Tuning a nanobody against a bacterial S26 peptidase domain protein

The target was a bacterial Peptidase S26 domain-containing protein, possibly just one domain of it.

Target sequence: MQLILASNNQELLLWLFRLRQRFCVTGTSMFPLLQAGDEVLVDTRAYRRRLPEIGDLVVARHPHRQDLKIIKRVVLVNKNGNCFLLGENKAESNDSRSFGFITPYHIIGKVTSKFP

Starting nanobody: QVQLQESGGGLVQAGGSLRLSCAASGRTSSIHAMGWFRKAPGKEREFVAAIILSDGSTYYADSVKGRFAFSRDNAKNTVYLQMNSLKPEDTAVYYCVAAVIVRGYRGGPKVYDYWGQGTQVTVSS

The site centred on a leucine-rich target helix running from N9 to F17, along with loop residues including R18, L19, R48 and P116. Numbering is sequential along each chain and follows no antibody scheme. All structures and effects on binding here were computed, and none was measured in a lab. Each mutant was made from the best design so far and compared with it.

I101L, in CDR3, ranked lower. The isoleucine had rested against target N9 and L13, while the leucine mutant could not be placed reliably. The two side chains are the same size, so their branching probably mattered.

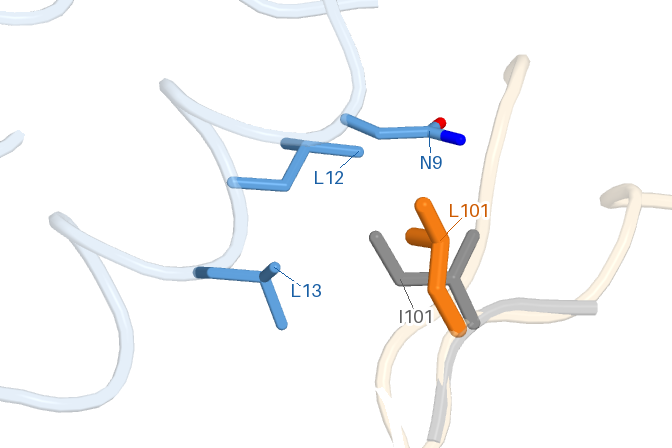
I101L laid onto the earlier pose, with the old side chain gray, the new one orange and target N9, L12 and L13 blue. Only one of the repeated predictions is pictured each time, with dashes for its possible hydrogen bonds; some don't hold up in repeat predictions, and the text doesn't count them.

H32N, in CDR1, was expected to be a stronger binder and was kept. Histidine and asparagine both lay against target L13, so the contacts did not explain the gain.

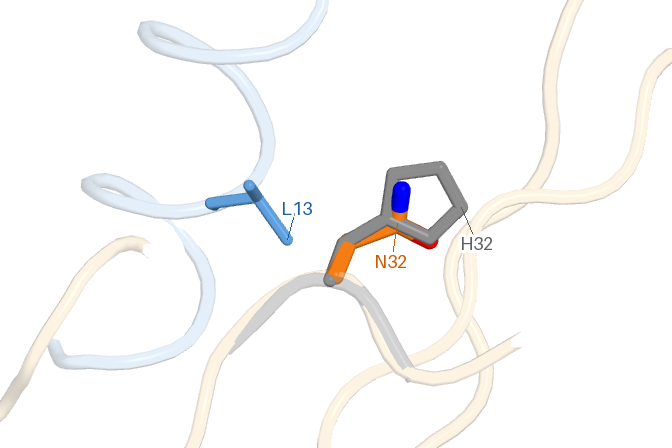
H32N beside target L13.

The CDR3 mutation A99G ranked higher and was carried forward with H32N. Alanine had grazed target L13, L16 and F17, and glycine grazed only the leucines. Removing the methyl group may have let the loop settle more comfortably against the helix.

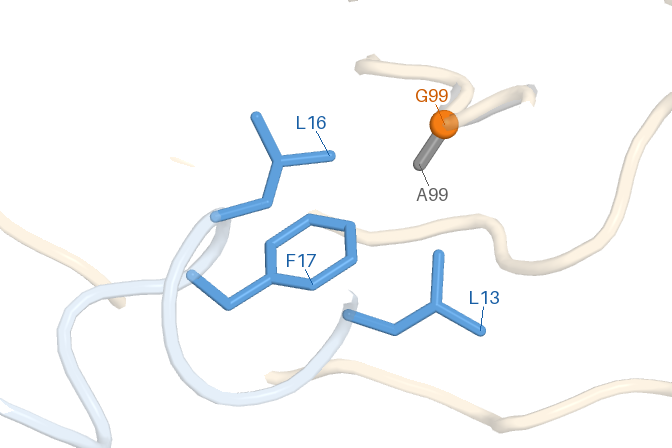
A99G with target L13, L16 and F17.

G108L, further along CDR3, left the ranking about the same and was not kept. Neither residue made a lasting target contact, so the added hydrophobic group apparently had nothing to cover. Next door, binder P109 lost its contact with target P116.

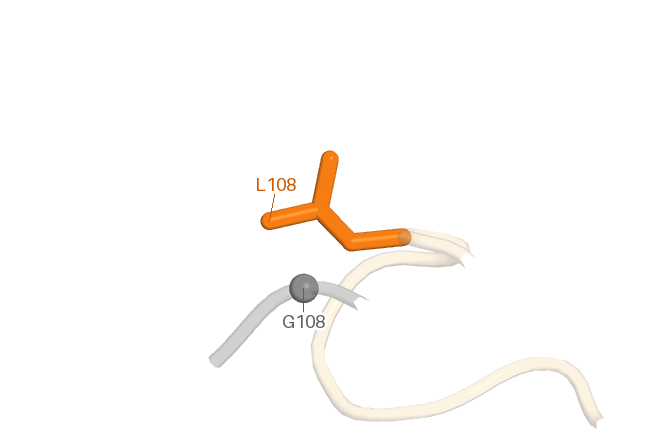
G108L, with no target residue near enough to draw.

With A33S in CDR1, the design ranked lower. Alanine had sat against target L13 and F17, whereas serine hydrogen-bonded to the backbone of target V75 in a different binding pose. A hydroxyl was probably a poor match for the original nonpolar patch.

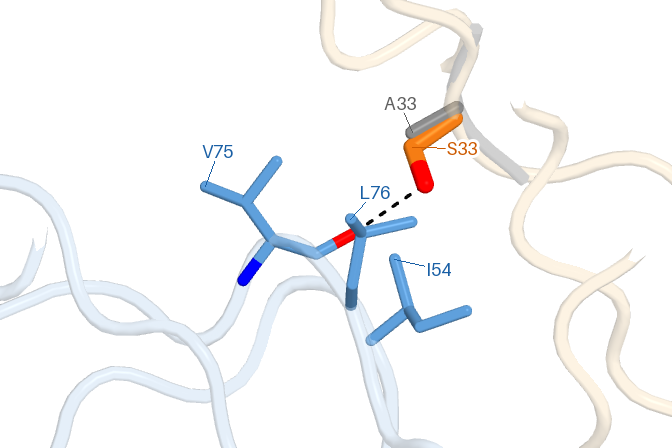
A33S with target I54, V75 and L76, the old binder laid onto the new pose.

G99D, in CDR3, ranked far lower. Glycine had lightly touched target L13 and L16, but with aspartate no dependable arrangement emerged. Burying a charge beside leucines is costly, and the extra bulk may also have crowded the helix.

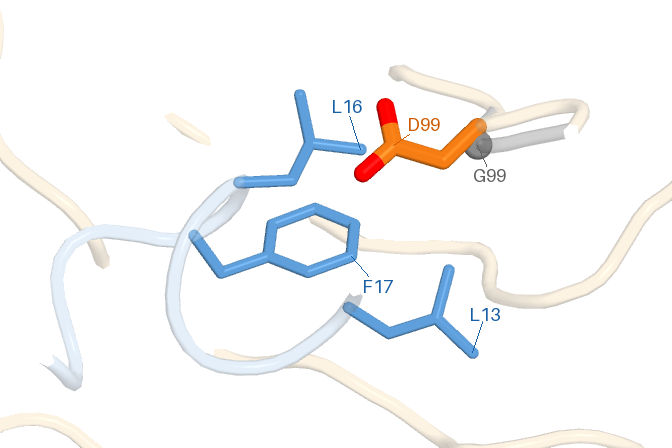
G99D laid onto the earlier pose, with target L13, L16 and F17.

The CDR2 mutant Y59A was expected to be a much weaker binder. Tyrosine had hydrogen-bonded to target Q10 and leaned on L14 and L19, and the alanine version had no reliable placement. A methyl group presumably could not cover the surface that the ring had.

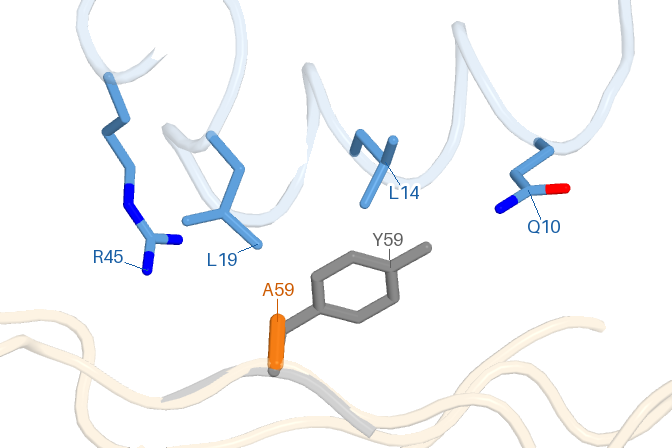
Y59A laid onto the earlier pose, with target Q10, L14, L19 and R45.

A50V, also in CDR2, ranked about level, so alanine stayed. Both residues contacted target F17, but with valine present, binder A33 lost its own contact with that ring. The larger side chain may simply have redistributed the packing.

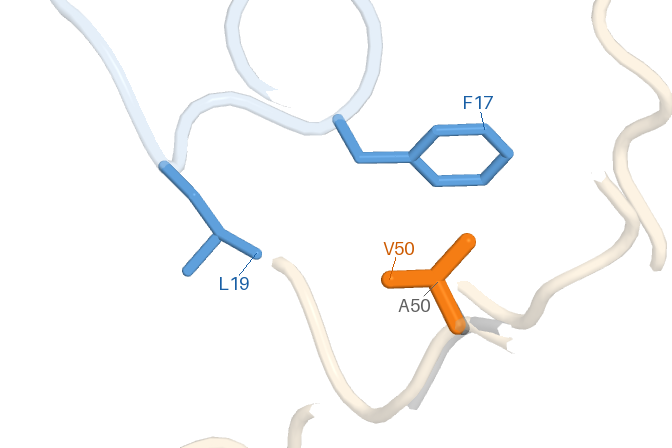
A50V with target F17 and L19.

Y112R, in CDR3, ranked higher, making H32N/A99G/Y112R the best design so far. Tyrosine had only brushed target L16, and arginine had no consistent partner on the target. A hydrogen bond from binder R103 to target N9 also disappeared, so the contacts left this improvement unexplained.

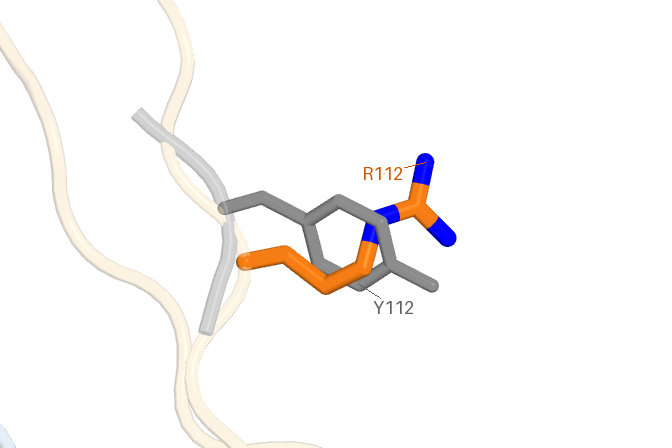
Y112R, with no target residue near enough to draw.

A far lower ranking followed P109D in CDR3. Proline had nestled against target L12 and P116, while aspartate only skimmed those residues and N9. A carboxylate, which prefers to stay hydrated, was probably ill suited to this nonpolar spot.

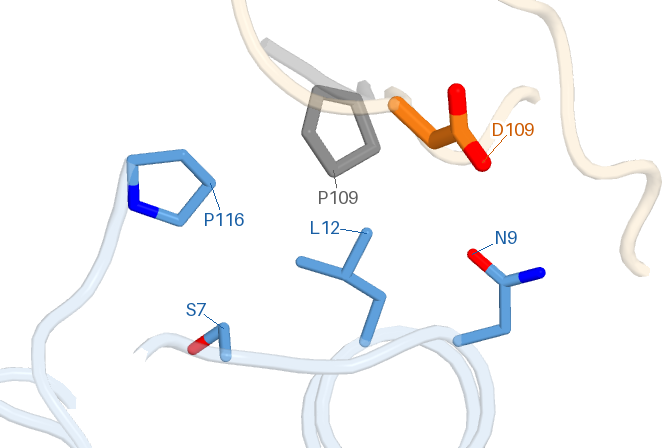
P109D with target S7, N9, L12 and P116.

G99R was expected to be a much weaker binder. Glycine's light contacts with target L13 and L16 gave way to a complex that could not be modelled with confidence. Since both charges fared badly and even alanine trailed glycine, lack of room was the simplest reading of this position.

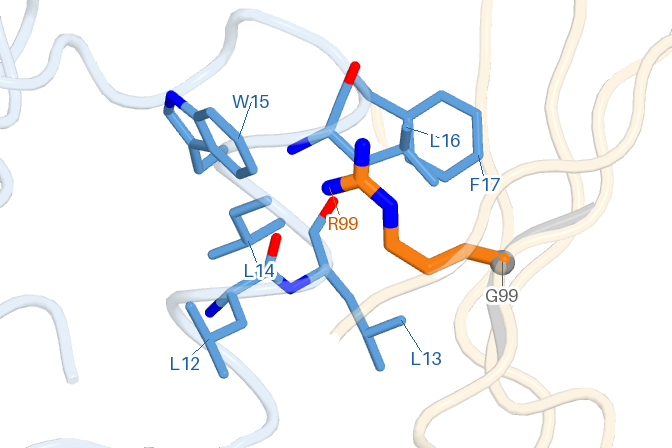
G99R laid onto the earlier pose, with target residues L12 through F17.

P109S ranked far lower. Serine gained a hydrogen bond to target N9 but gave up proline's packing against L12 and P116. The new polar bond apparently did not make up for replacing a nonpolar side chain.

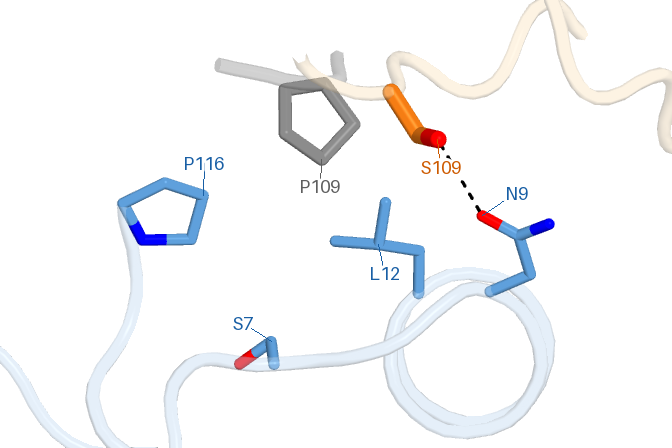
P109S with target S7, N9, L12 and P116.

For P109A the ranking was essentially unchanged, and proline was retained. Alanine made only glancing contact with target N9, L12 and P116, where proline had fitted closely against the last two. Aspartate had shown the same light contacts, which suggested that nonpolar character counted for more than the ring's close fit.

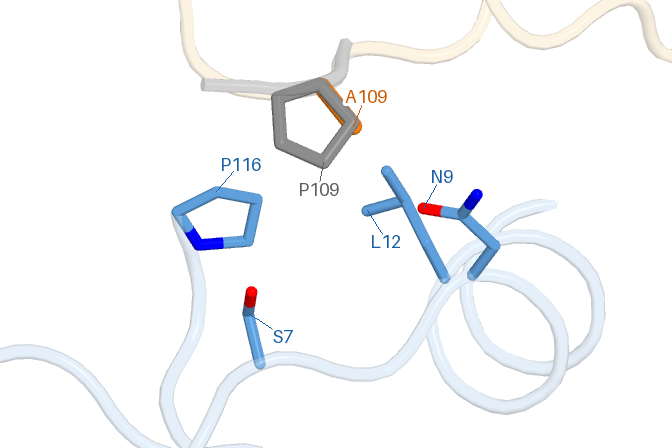
P109A with target S7, N9, L12 and P116.

Y59F, in CDR2, ranked about the same and was not adopted. Both rings lay against target L14 and L19, and tyrosine's earlier hydrogen bond to Q10 was already absent in the best design so far. Taken with Y59A, this pointed to the ring as the useful part and the hydroxyl as dispensable.

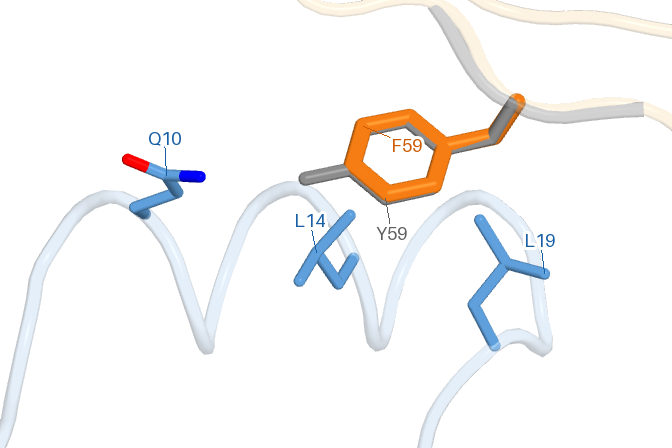
Y59F with target Q10, L14 and L19.

P109G was expected to be a far weaker binder. Of proline's contacts with target L12 and P116, only a faint touch on L12 remained. The position seemed to need at least a small nonpolar side chain, and glycine may also have loosened the loop.

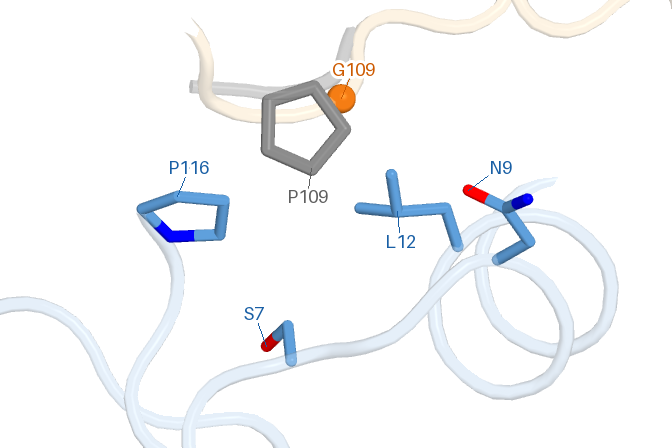
P109G with target S7, N9, L12 and P116.

V111A, in CDR3, ranked lower. Valine had contacted target W15, whereas alanine met L12 and L16, and binder P109 lost touch with target P116. That last contact had also vanished in G108L without a clear cost, so losing valine's bulk against the tryptophan was the likelier cause.

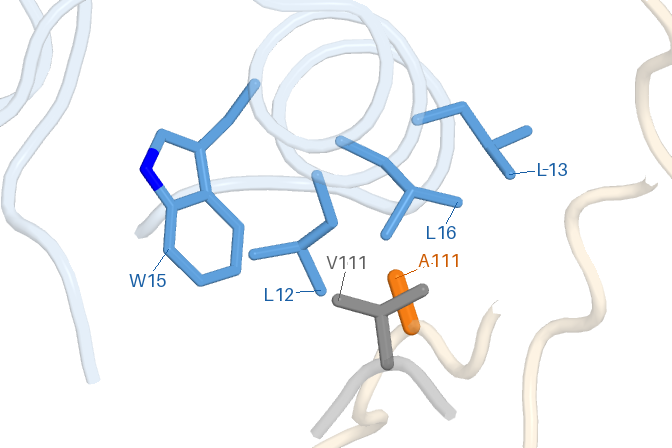
V111A with target L12, L13, W15 and L16.

The CDR2 mutation I52V made little difference to the ranking, and isoleucine stayed. Contact shifted from target L13 and L14 to Q10, suggesting that a shorter hydrophobic side chain could be accommodated without reaching the leucines.

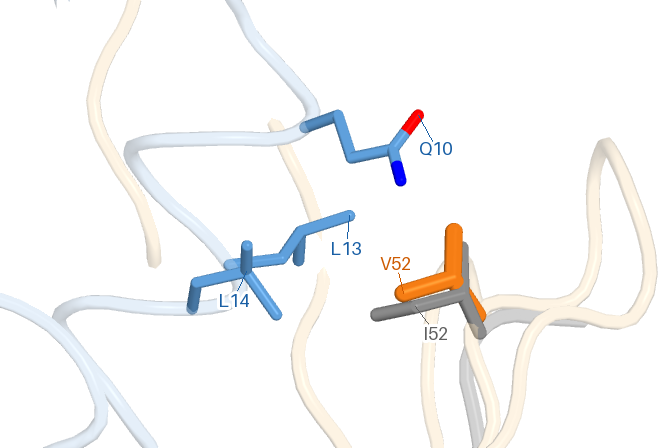
I52V with target Q10, L13 and L14.

I52N ranked far lower. In place of isoleucine's packing against target L13 and L14, asparagine just grazed Q10, and binder V111 lost its contact with target W15. Since valine had been tolerated, polarity beside the leucines looked more damaging than a modest change in size.

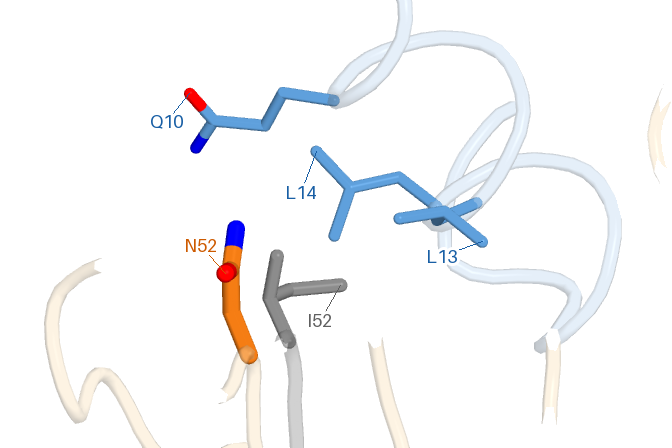
I52N with target Q10, L13 and L14.

The best design overall was H32N/A99G/Y112R. It ranked far higher than the starting nanobody, although its interface was predicted with only moderate confidence.

Final sequence: QVQLQESGGGLVQAGGSLRLSCAASGRTSSINAMGWFRKAPGKEREFVAAIILSDGSTYYADSVKGRFAFSRDNAKNTVYLQMNSLKPEDTAVYYCVAGVIVRGYRGGPKVRDYWGQGTQVTVSS

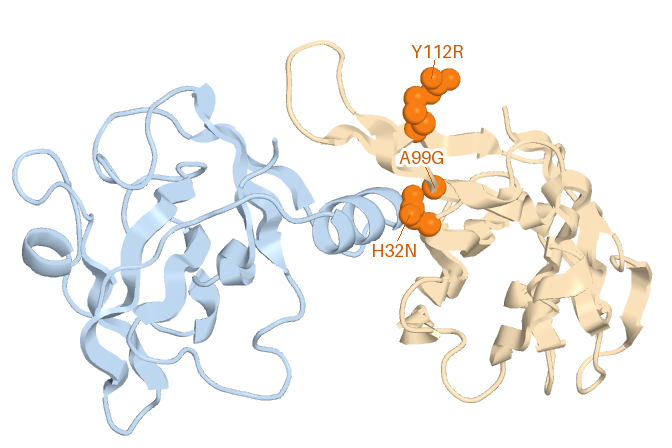
The whole final complex, with the target pale blue, the binder pale orange and the side chains changed by H32N/A99G/Y112R as orange spheres.

For this target, the predictions favored a largely nonpolar cradle around the helix. Binder A33, F37, F47, A50 and V97 surrounded target F17, while binder N32, A33, I52 and I101 met target L13. Binder V111 covered target W15, and binder D113 lay against target L16. Polar links included a salt bridge from binder D62 to target R48 and a backbone hydrogen bond from binder R45 to target R18, which also brought like charges close together. The framework positions and D113 were never mutated, so their roles rested on modelled contacts alone.

At the binder positions that were varied, the predictions favored glycine at 99, alanine at 33, isoleucine or valine at 52, an aromatic ring at 59, isoleucine over leucine at 101, proline or alanine at 109, and valine over alanine at 111. They also preferred asparagine at 32 and arginine at 112, for reasons the contacts did not reveal, and were indifferent to the extra bulk tried at 50 and 108. They disfavored polar replacements at 33, 52 and 109, any of the side chains tried at 99, and stripping position 59 to alanine or 109 to glycine.